# An antibody interface on the helix and strand of a HicB-like antitoxin

A phenylalanine projected from a helix of the target, offering its aromatic face to a binder. Beside the helix ran a strand with backbone groups available for hydrogen bonding, and near the helix's end lay a glutamate flanked by leucines. The target was a protein containing the HicB-like antitoxin domain of a toxin-antitoxin system, and the binder was an antibody Fv.

Target sequence: MKKYLVIFEHTSTGYSAYAPDLPGLAAFGETRAEVEQNAREGIAFHIEGLLLEGLPIPEPSTESATLEVAVA

Starting design: VH: EVQLVQSGAEVKKPGESLKISCKGSGYDFPSFVVGWVRQMPGKGLEWMGYIILSLNFIRYSEKFKVQVTISADKSISTAYLQWSSLKASDTAMYYCARIQVGENHSRALAVWGQGTLVTVSS VL: DIVMTQTPLSLSVTPGQPASISCRSSQSLVTPDTDRLLHWYLQKPGQSPQLLIYEGSKRASGVPDRFSGSGSGTDFTLKISRVEAEDVGVYYCMQSRQAQLTFGQGTKVEIK

This is the structural model for those sequences.
Amino acid sequence: MKKYLVIFEHTSTGYSAYAPDLPGLAAFGETRAEVEQNAREGIAFHIEGLLLEGLPIPEPSTESATLEVAVA
Amino acid sequence: EVQLVQSGAEVKKPGESLKISCKGSGYDFPSFVVGWVRQMPGKGLEWMGYIILSLNFIRYSEKFKVQVTISADKSISTAYLQWSSLKASDTAMYYCARIQVGENHSRALAVWGQGTLVTVSS
Amino acid sequence: DIVMTQTPLSLSVTPGQPASISCRSSQSLVTPDTDRLLHWYLQKPGQSPQLLIYEGSKRASGVPDRFSGSGSGTDFTLKISRVEAEDVGVYYCMQSRQAQLTFGQGTKVEIK
Repeated sequence: MKKYLVIFEHTSTGYSAYAPDLPGLAAFGETRAEVEQNAREGIAFHIEGLLLEGLPIPEPSTESATLEVAVA
Repeated sequence: EVQLVQSGAEVKKPGESLKISCKGSGYDFPSFVVGWVRQMPGKGLEWMGYIILSLNFIRYSEKFKVQVTISADKSISTAYLQWSSLKASDTAMYYCARIQVGENHSRALAVWGQGTLVTVSS
Repeated sequence: DIVMTQTPLSLSVTPGQPASISCRSSQSLVTPDTDRLLHWYLQKPGQSPQLLIYEGSKRASGVPDRFSGSGSGTDFTLKISRVEAEDVGVYYCMQSRQAQLTFGQGTKVEIK
């Protein structure tokens, strides 16, 4: 089991999602819960395809942080 | 029987937006994976990426991931290809095609739409 | 990306004569389960492409038996035993061994 960082963004119609370590993938949904599930299933589909193709599975290497900064 | 019907030809100017559609019909809906293929005038076929309609999950070809947006409305079995600001170099025929998926993941493009000609000129 | 190379790029054929198109890939298109992930399409003038042969040698529904596919590994061939006027157009091979699908550059078949 691998853990990939997934970034969620608000859109005019809901949410989008992507994974920095899996470039070229995107998922959409109307709610945060829906887009997360769509991303989970879609990434699983993508990884299964890589395994069947005999291609290497990208290693998760991206971290995130929330930094507090002062603004005037 | 599965069919893919695309929206009609478009004549546009540089800088305009555009969204073209590909509507699927038939009984094979739950596994509906739609790919997009570009054919520039007098040129061959180029893979753009796919969408899994039931999941709204997209995989872009590296070349196209910043040039276009692939999306869908699964409630009407329709996939979309969209540009926010067209360029003359976007002039091409655009096909949608159903990707065959199964246990061996053959991914043949068994069903093709009729194509949408997009002409971008000033 | 897997590079697909077709030869010849054009072919002028007398009706009733055979034709042969070669497709080479930069990597093997055969899976461990021996499936061949190479497909052939015909784009007739003014039409969308249509699937002719899938998985190396299997004919798509409605495709005449004068079309046949063969080969394995990195070398694949499409043969037309007797070319008819309706067979004119551009033939493409395509690999699906990887999710990044790639096509050959096409072979234009004409009647002379």

Every structure and outcome described here was predicted by computation, and none was checked in the laboratory. Binder residues carry H: for the heavy chain or L: for the light chain, and target residues have no prefix. Numbering is sequential along each chain, not by an antibody scheme.

In the starting model, CDR-H2 lay along the strand and reached across to the helix and its Phe45, while CDR-L3 met the helix's end. A script chose the swaps, and each variant was made from and compared with the working design, the best one so far.

## The helix end and the surface around His46

The first variant combined L:arginine 97 to leucine with L:glutamine 98 to glutamate, and it came out behind in the prediction. In CDR-L3, L:Arg97 had donated a hydrogen bond to the backbone of Glu53, and L:Gln98 had rested against Leu55. The variant could not be placed reliably on the target, so its contacts were unknown. Losing a donor or adding negative charge near Glu53 could each have contributed.

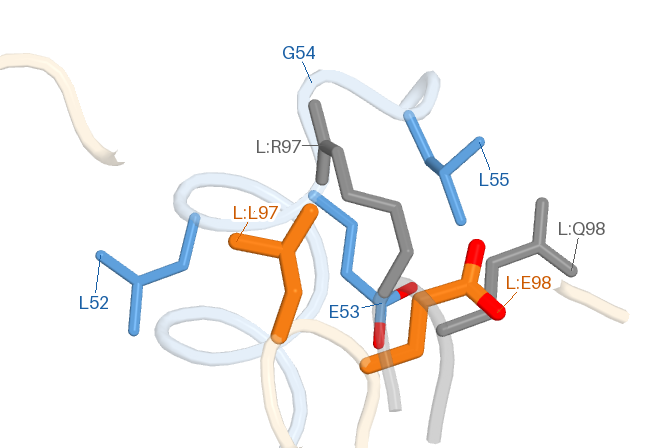
L:Arg97 to leucine and L:Gln98 to glutamate beside Leu52, Glu53 and Leu55, with old side chains in gray, new ones in orange and target residues in blue. In every panel, a dashed line is a polar contact in that particular model; the text follows the consensus of the predictions, so the two can differ.

Swapping H:arginine 59 to methionine together with H:arginine 107 to tyrosine was expected to reduce affinity. H:Arg59 in CDR-H2 had lain against Leu25 and His46, whereas H:Arg107 in CDR-H3 had no consistent partner. No dependable binding geometry emerged. Removing two positive charges may have been unfavorable against this acidic target, but the swaps were not separated.

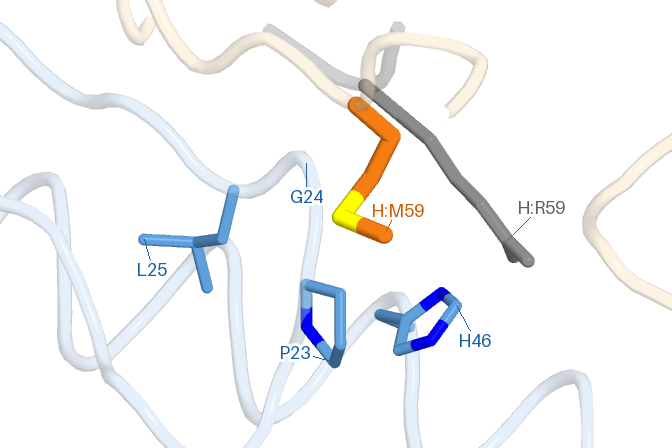
H:Arg59 to methionine, with Gly24, Leu25 and His46.

On its own, L:arginine 97 to leucine also fell behind in the prediction. Leucine's side chain cannot replace the hydrogen bond to the Glu53 backbone, and the modelled complex became uncertain. Carbonyls at the C-terminal end of a helix often lack partners, which plausibly made a positively charged donor the better fit.

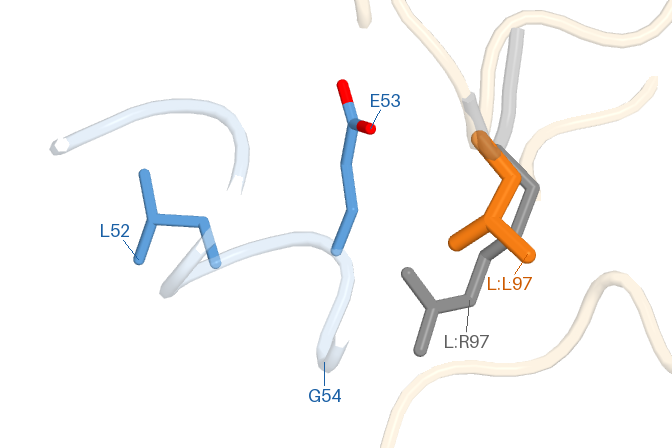
L:Arg97 to leucine near Leu52, Glu53 and Gly54, with the variant overlaid on the working design's pose.

A variant carrying H:leucine 55 to isoleucine and L:arginine 97 to leucine was predicted to reduce affinity. H:Leu55 in CDR-H2 had touched Glu41 and made a backbone hydrogen bond to Asn38. Neither new side chain could be located with confidence. Since the light-chain swap was unfavorable alone, the result said little about the isoleucine.

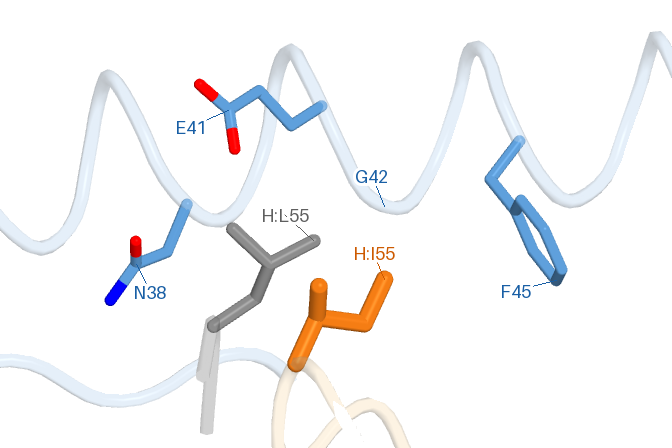
H:Leu55 to isoleucine, facing Asn38, Glu41, Gly42 and Phe45.

The prediction put H:leucine 55 to histidine, paired with H:arginine 59 to glutamine, behind the working design. The original side chains had covered Glu41 at one position and Leu25 and His46 at the other, and their replacements yielded no trustworthy arrangement. Histidine is more polar than leucine, and glutamine is shorter than arginine and uncharged, so either might have fitted less well.

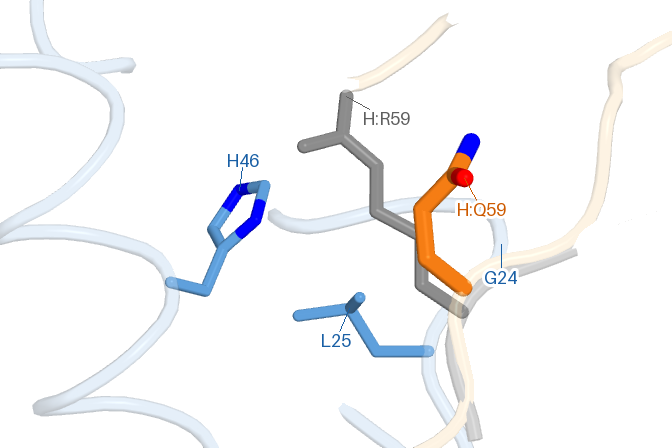
H:Arg59 to glutamine near Gly24, Leu25 and His46, superimposed on the working design's pose.

## The strand edge

Changing H:asparagine 56 to serine was expected to reduce affinity. This CDR-H2 asparagine had paired backbone to backbone with Phe28 and also leaned against it. With serine, the binder's position was unresolved. Serine has the same backbone groups, so the longer side chain may have mattered for packing or for the shape of the loop.

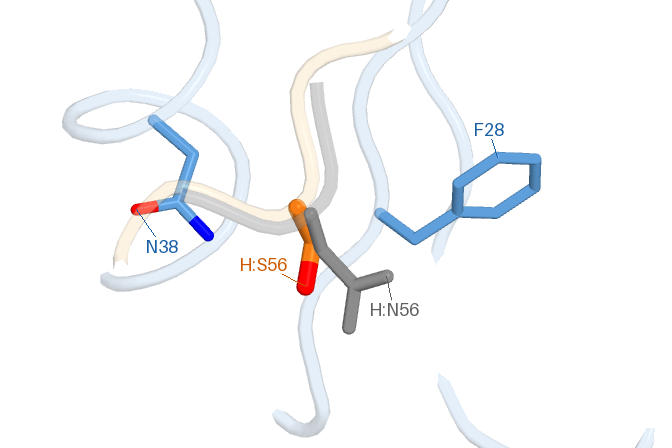
H:Asn56 to serine, with Phe28 and Asn38.

Two positions along, H:isoleucine 58 to phenylalanine came out behind in the prediction. H:Ile58 had formed a main-chain hydrogen bond with Ala26 while fitting against Ala26 and Phe28. The variant gave no reliable complex, but a rigid ring may have been too bulky where the two backbones approached so closely.

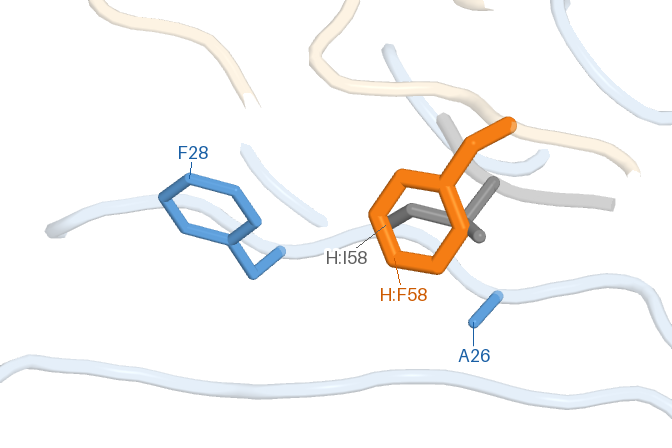
H:Ile58 to phenylalanine, opposite Ala26 and Phe28.

## The light-chain rim and the seam between strand and helix

Combining L:arginine 97 to leucine with L:alanine 99 to phenylalanine lowered the expected affinity. L:Ala99 in CDR-L3 had made no lasting contact, and the model was too uncertain to show whether the ring found one. The added bulk evidently did not make up for replacing the arginine that had bonded to Glu53.

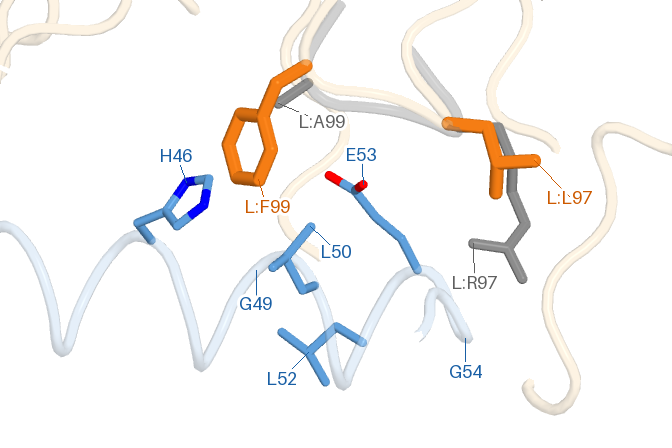
L:Arg97 to leucine and L:Ala99 to phenylalanine near His46, Gly49, Leu52 and Glu53, overlaid on the working design's pose.

The variant with H:phenylalanine 57 to tyrosine and L:alanine 99 to leucine trailed in the prediction. H:Phe57 in CDR-H2 had sat between strand and helix, against Leu25, Gly42 and Ile43, while L:Ala99 had no regular partner. The new contacts could not be established. A hydroxyl may have been costly in that nonpolar seam, although the leucine could also have been responsible.

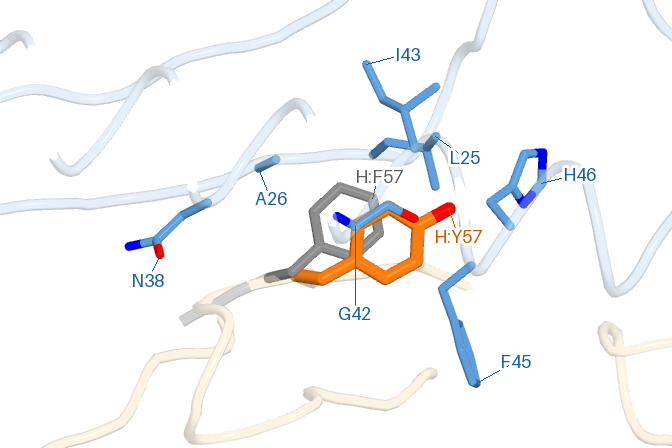
H:Phe57 to tyrosine among Leu25, Gly42, Ile43 and His46, superimposed on the working design's pose.

H:isoleucine 58 to valine came out ahead in the prediction and replaced the starting sequence as the working design. Valine kept the main-chain bond with Ala26 and the contact with Phe28, but no longer pressed against Ala26. Taken with the phenylalanine result, this suggested that space was tight and that a smaller β-branched residue let the strands pair more comfortably.

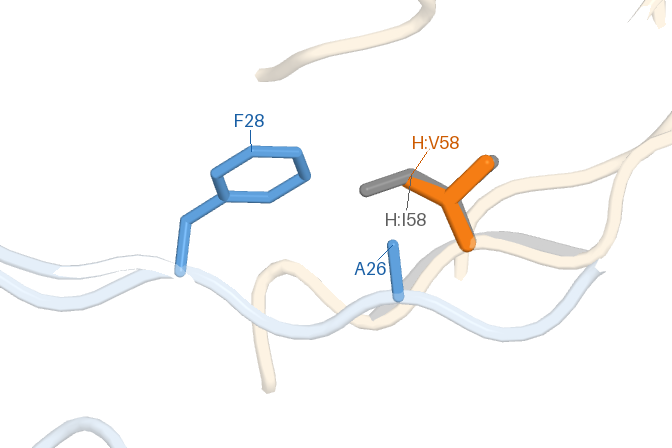
H:Ile58 to valine, opposite Ala26 and Phe28.

Together, H:isoleucine 52 to lysine and H:phenylalanine 57 to asparagine were expected to reduce affinity greatly. In the working design, H:Ile52 of CDR-H2 touched Phe45, and H:Phe57 nestled against Leu25, Ala27, Gly42 and Ile43. The variant had no well-defined placement. A small polar amide would probably have left the seam unfilled, though this pair did not isolate that effect.

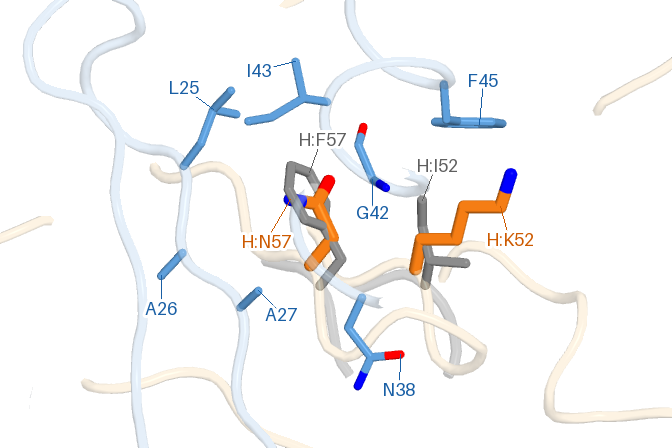
H:Phe57 to asparagine and H:Ile52 to lysine near Leu25, Ala27, Gly42, Ile43 and Phe45, overlaid on the working design's pose.

The single swap of L:glutamine 98 to lysine fell far behind in the prediction. Glutamine had rested on the target's Leu55, and with lysine the binding geometry was no longer clear. That contact did not explain so large a loss, but the result showed that added positive charge was not automatically favored by an acidic target.

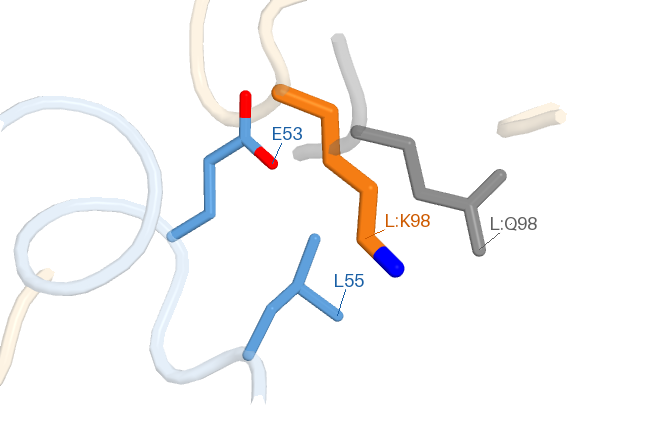
L:Gln98 to lysine, beside Glu53 and Leu55.

## The helix face around Phe45

Pairing H:isoleucine 52 to lysine with H:leucine 55 to isoleucine was expected to enhance affinity greatly, and both swaps joined H:Val58 in the working design. H:Lys52 still lay against Phe45, as lysine's long hydrocarbon stem allows. H:Ile55 kept the backbone bond to Asn38 and the contact with Glu41, and now also fitted against Asn38. Nearby, H:Phe57 gained a contact with His46.

A closer fit of CDR-H2 along the helix was a plausible explanation, but neither swap could be credited alone. Each had appeared earlier in an unfavorable pair, which suggested that its partner there had been the main liability.

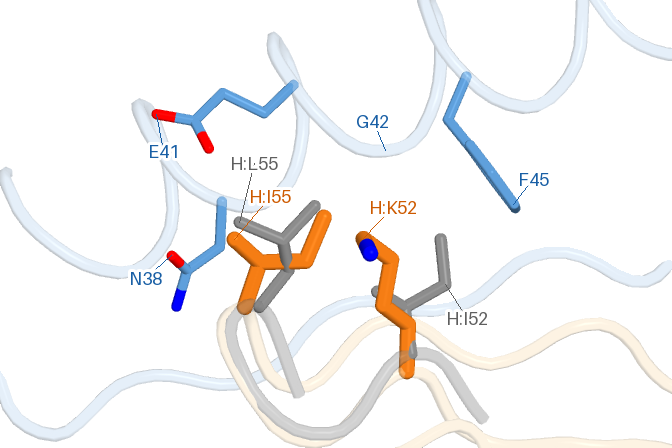
H:Leu55 to isoleucine and H:Ile52 to lysine, with Asn38, Glu41, Gly42 and Phe45.

The prediction placed H:valine 33 to leucine, made with H:asparagine 104 to glycine, ahead of the working design, and both were carried forward. H:Val33 in CDR-H1 had made no persistent contact, whereas the longer leucine reached Phe45. Position 104 in CDR-H3 had no stable target partner before or after. Fuller coverage of the ring was the visible change, although glycine might have helped through loop conformation.

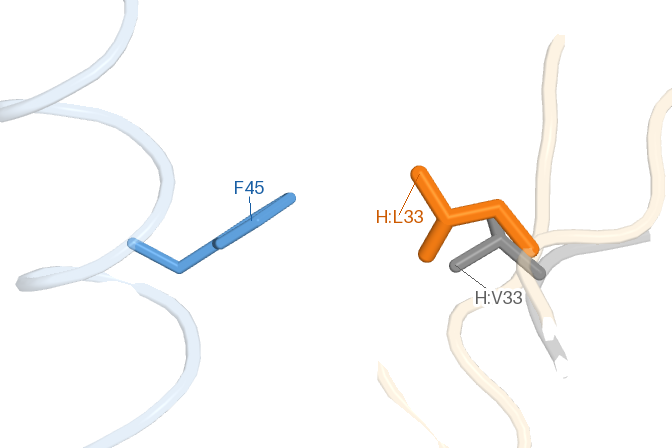
H:Val33 to leucine, beside Phe45.

## CDR-L3 and Glu53

Made in this newer background, L:arginine 97 to leucine came out behind in the prediction and was not kept. By then L:Arg97 was hydrogen-bonded to the backbone of Leu52 and lay along Glu53. Leucine lost the bond and only grazed Glu53, supporting the inference that the helix end suited a long side chain with a donor at its tip.

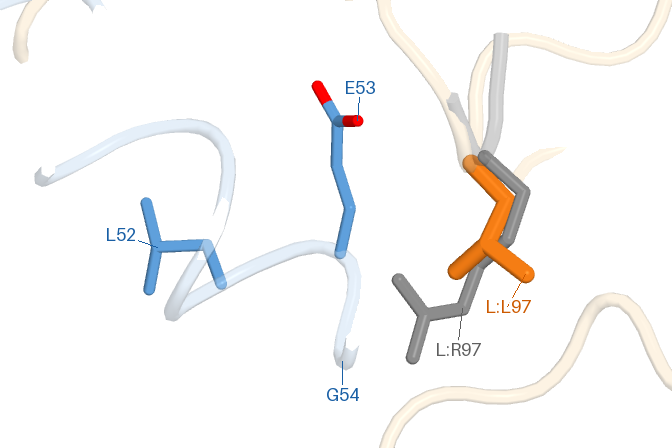
L:Arg97 to leucine, with Leu52, Glu53 and Gly54.

Swapping L:alanine 99 to isoleucine was expected to enhance affinity, and the variant became the working design. The backbone of L:Ala99 had by this stage acquired a hydrogen bond to Glu53. Isoleucine preserved it and added packing against the same residue, plausibly using the nonpolar part of the glutamate. Phenylalanine and leucine had been tried here only alongside other swaps in the starting design, so they could not be fairly compared with it.

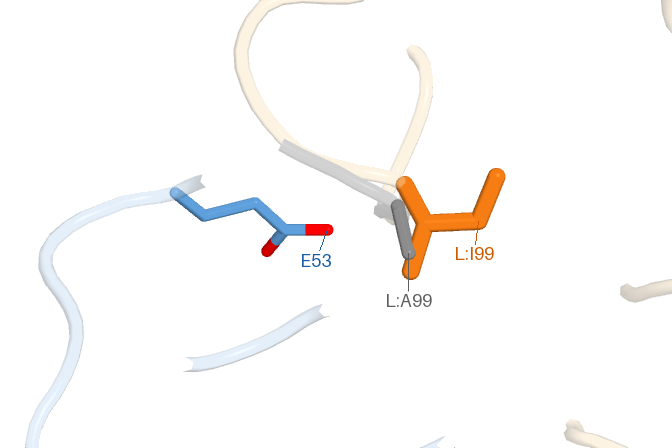
L:Ala99 to isoleucine, beside Glu53.

## The whole interface

That variant was the best overall and came out far ahead of the starting design in the prediction, with a confidently modelled interface. It carried H:Leu33, H:Lys52, H:Ile55, H:Val58, H:Gly104 and L:Ile99.

Final design: VH: EVQLVQSGAEVKKPGESLKISCKGSGYDFPSFLVGWVRQMPGKGLEWMGYIKLSINFVRYSEKFKVQVTISADKSISTAYLQWSSLKASDTAMYYCARIQVGEGHSRALAVWGQGTLVTVSS VL: DIVMTQTPLSLSVTPGQPASISCRSSQSLVTPDTDRLLHWYLQKPGQSPQLLIYEGSKRASGVPDRFSGSGSGTDFTLKISRVEAEDVGVYYCMQSRQIQLTFGQGTKVEIK

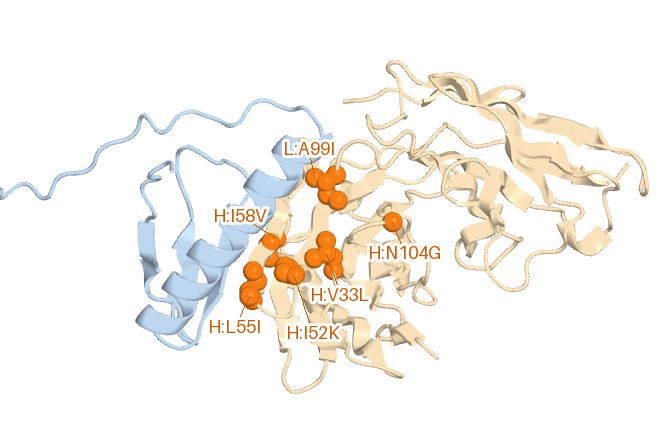
The final complex, with the target in pale blue, the binder in pale orange and the side chains that differ from the start as orange spheres.

Along the strand, the predictions favored backbone pairing of H:Asn56 with Phe28, H:Val58 with Ala26 and the framework residue H:Tyr60 with Gly24. The side chains mattered too: asparagine was preferred to serine at H:56, and compact valine to larger residues at H:58. In the adjoining seam, the favored designs kept the nonpolar ring of H:Phe57 and the long side chain of H:Arg59, which in the final model also hydrogen-bonded to His46.

On the helix, the predictions favored surrounding Phe45 with the hydrocarbon surfaces of H:Leu33, H:Tyr50 and H:Lys52, with the branched H:Ile55 against Asn38 and Glu41. At the helix end, they favored a long donor at L:97 for the Leu52 backbone, neutral glutamine at L:98 against Glu53 and Leu55, and an aliphatic side chain at L:99 against Glu53. That glutamate also formed a salt bridge with H:Arg107 in the final model.

The clearest choices to avoid, each predicted to reduce affinity by itself, were leucine at L:97, lysine at L:98, serine at H:56 and phenylalanine at H:58. The predictions also disfavored more polar residues at H:57 and replacements for H:Arg59, though only on the evidence of paired swaps.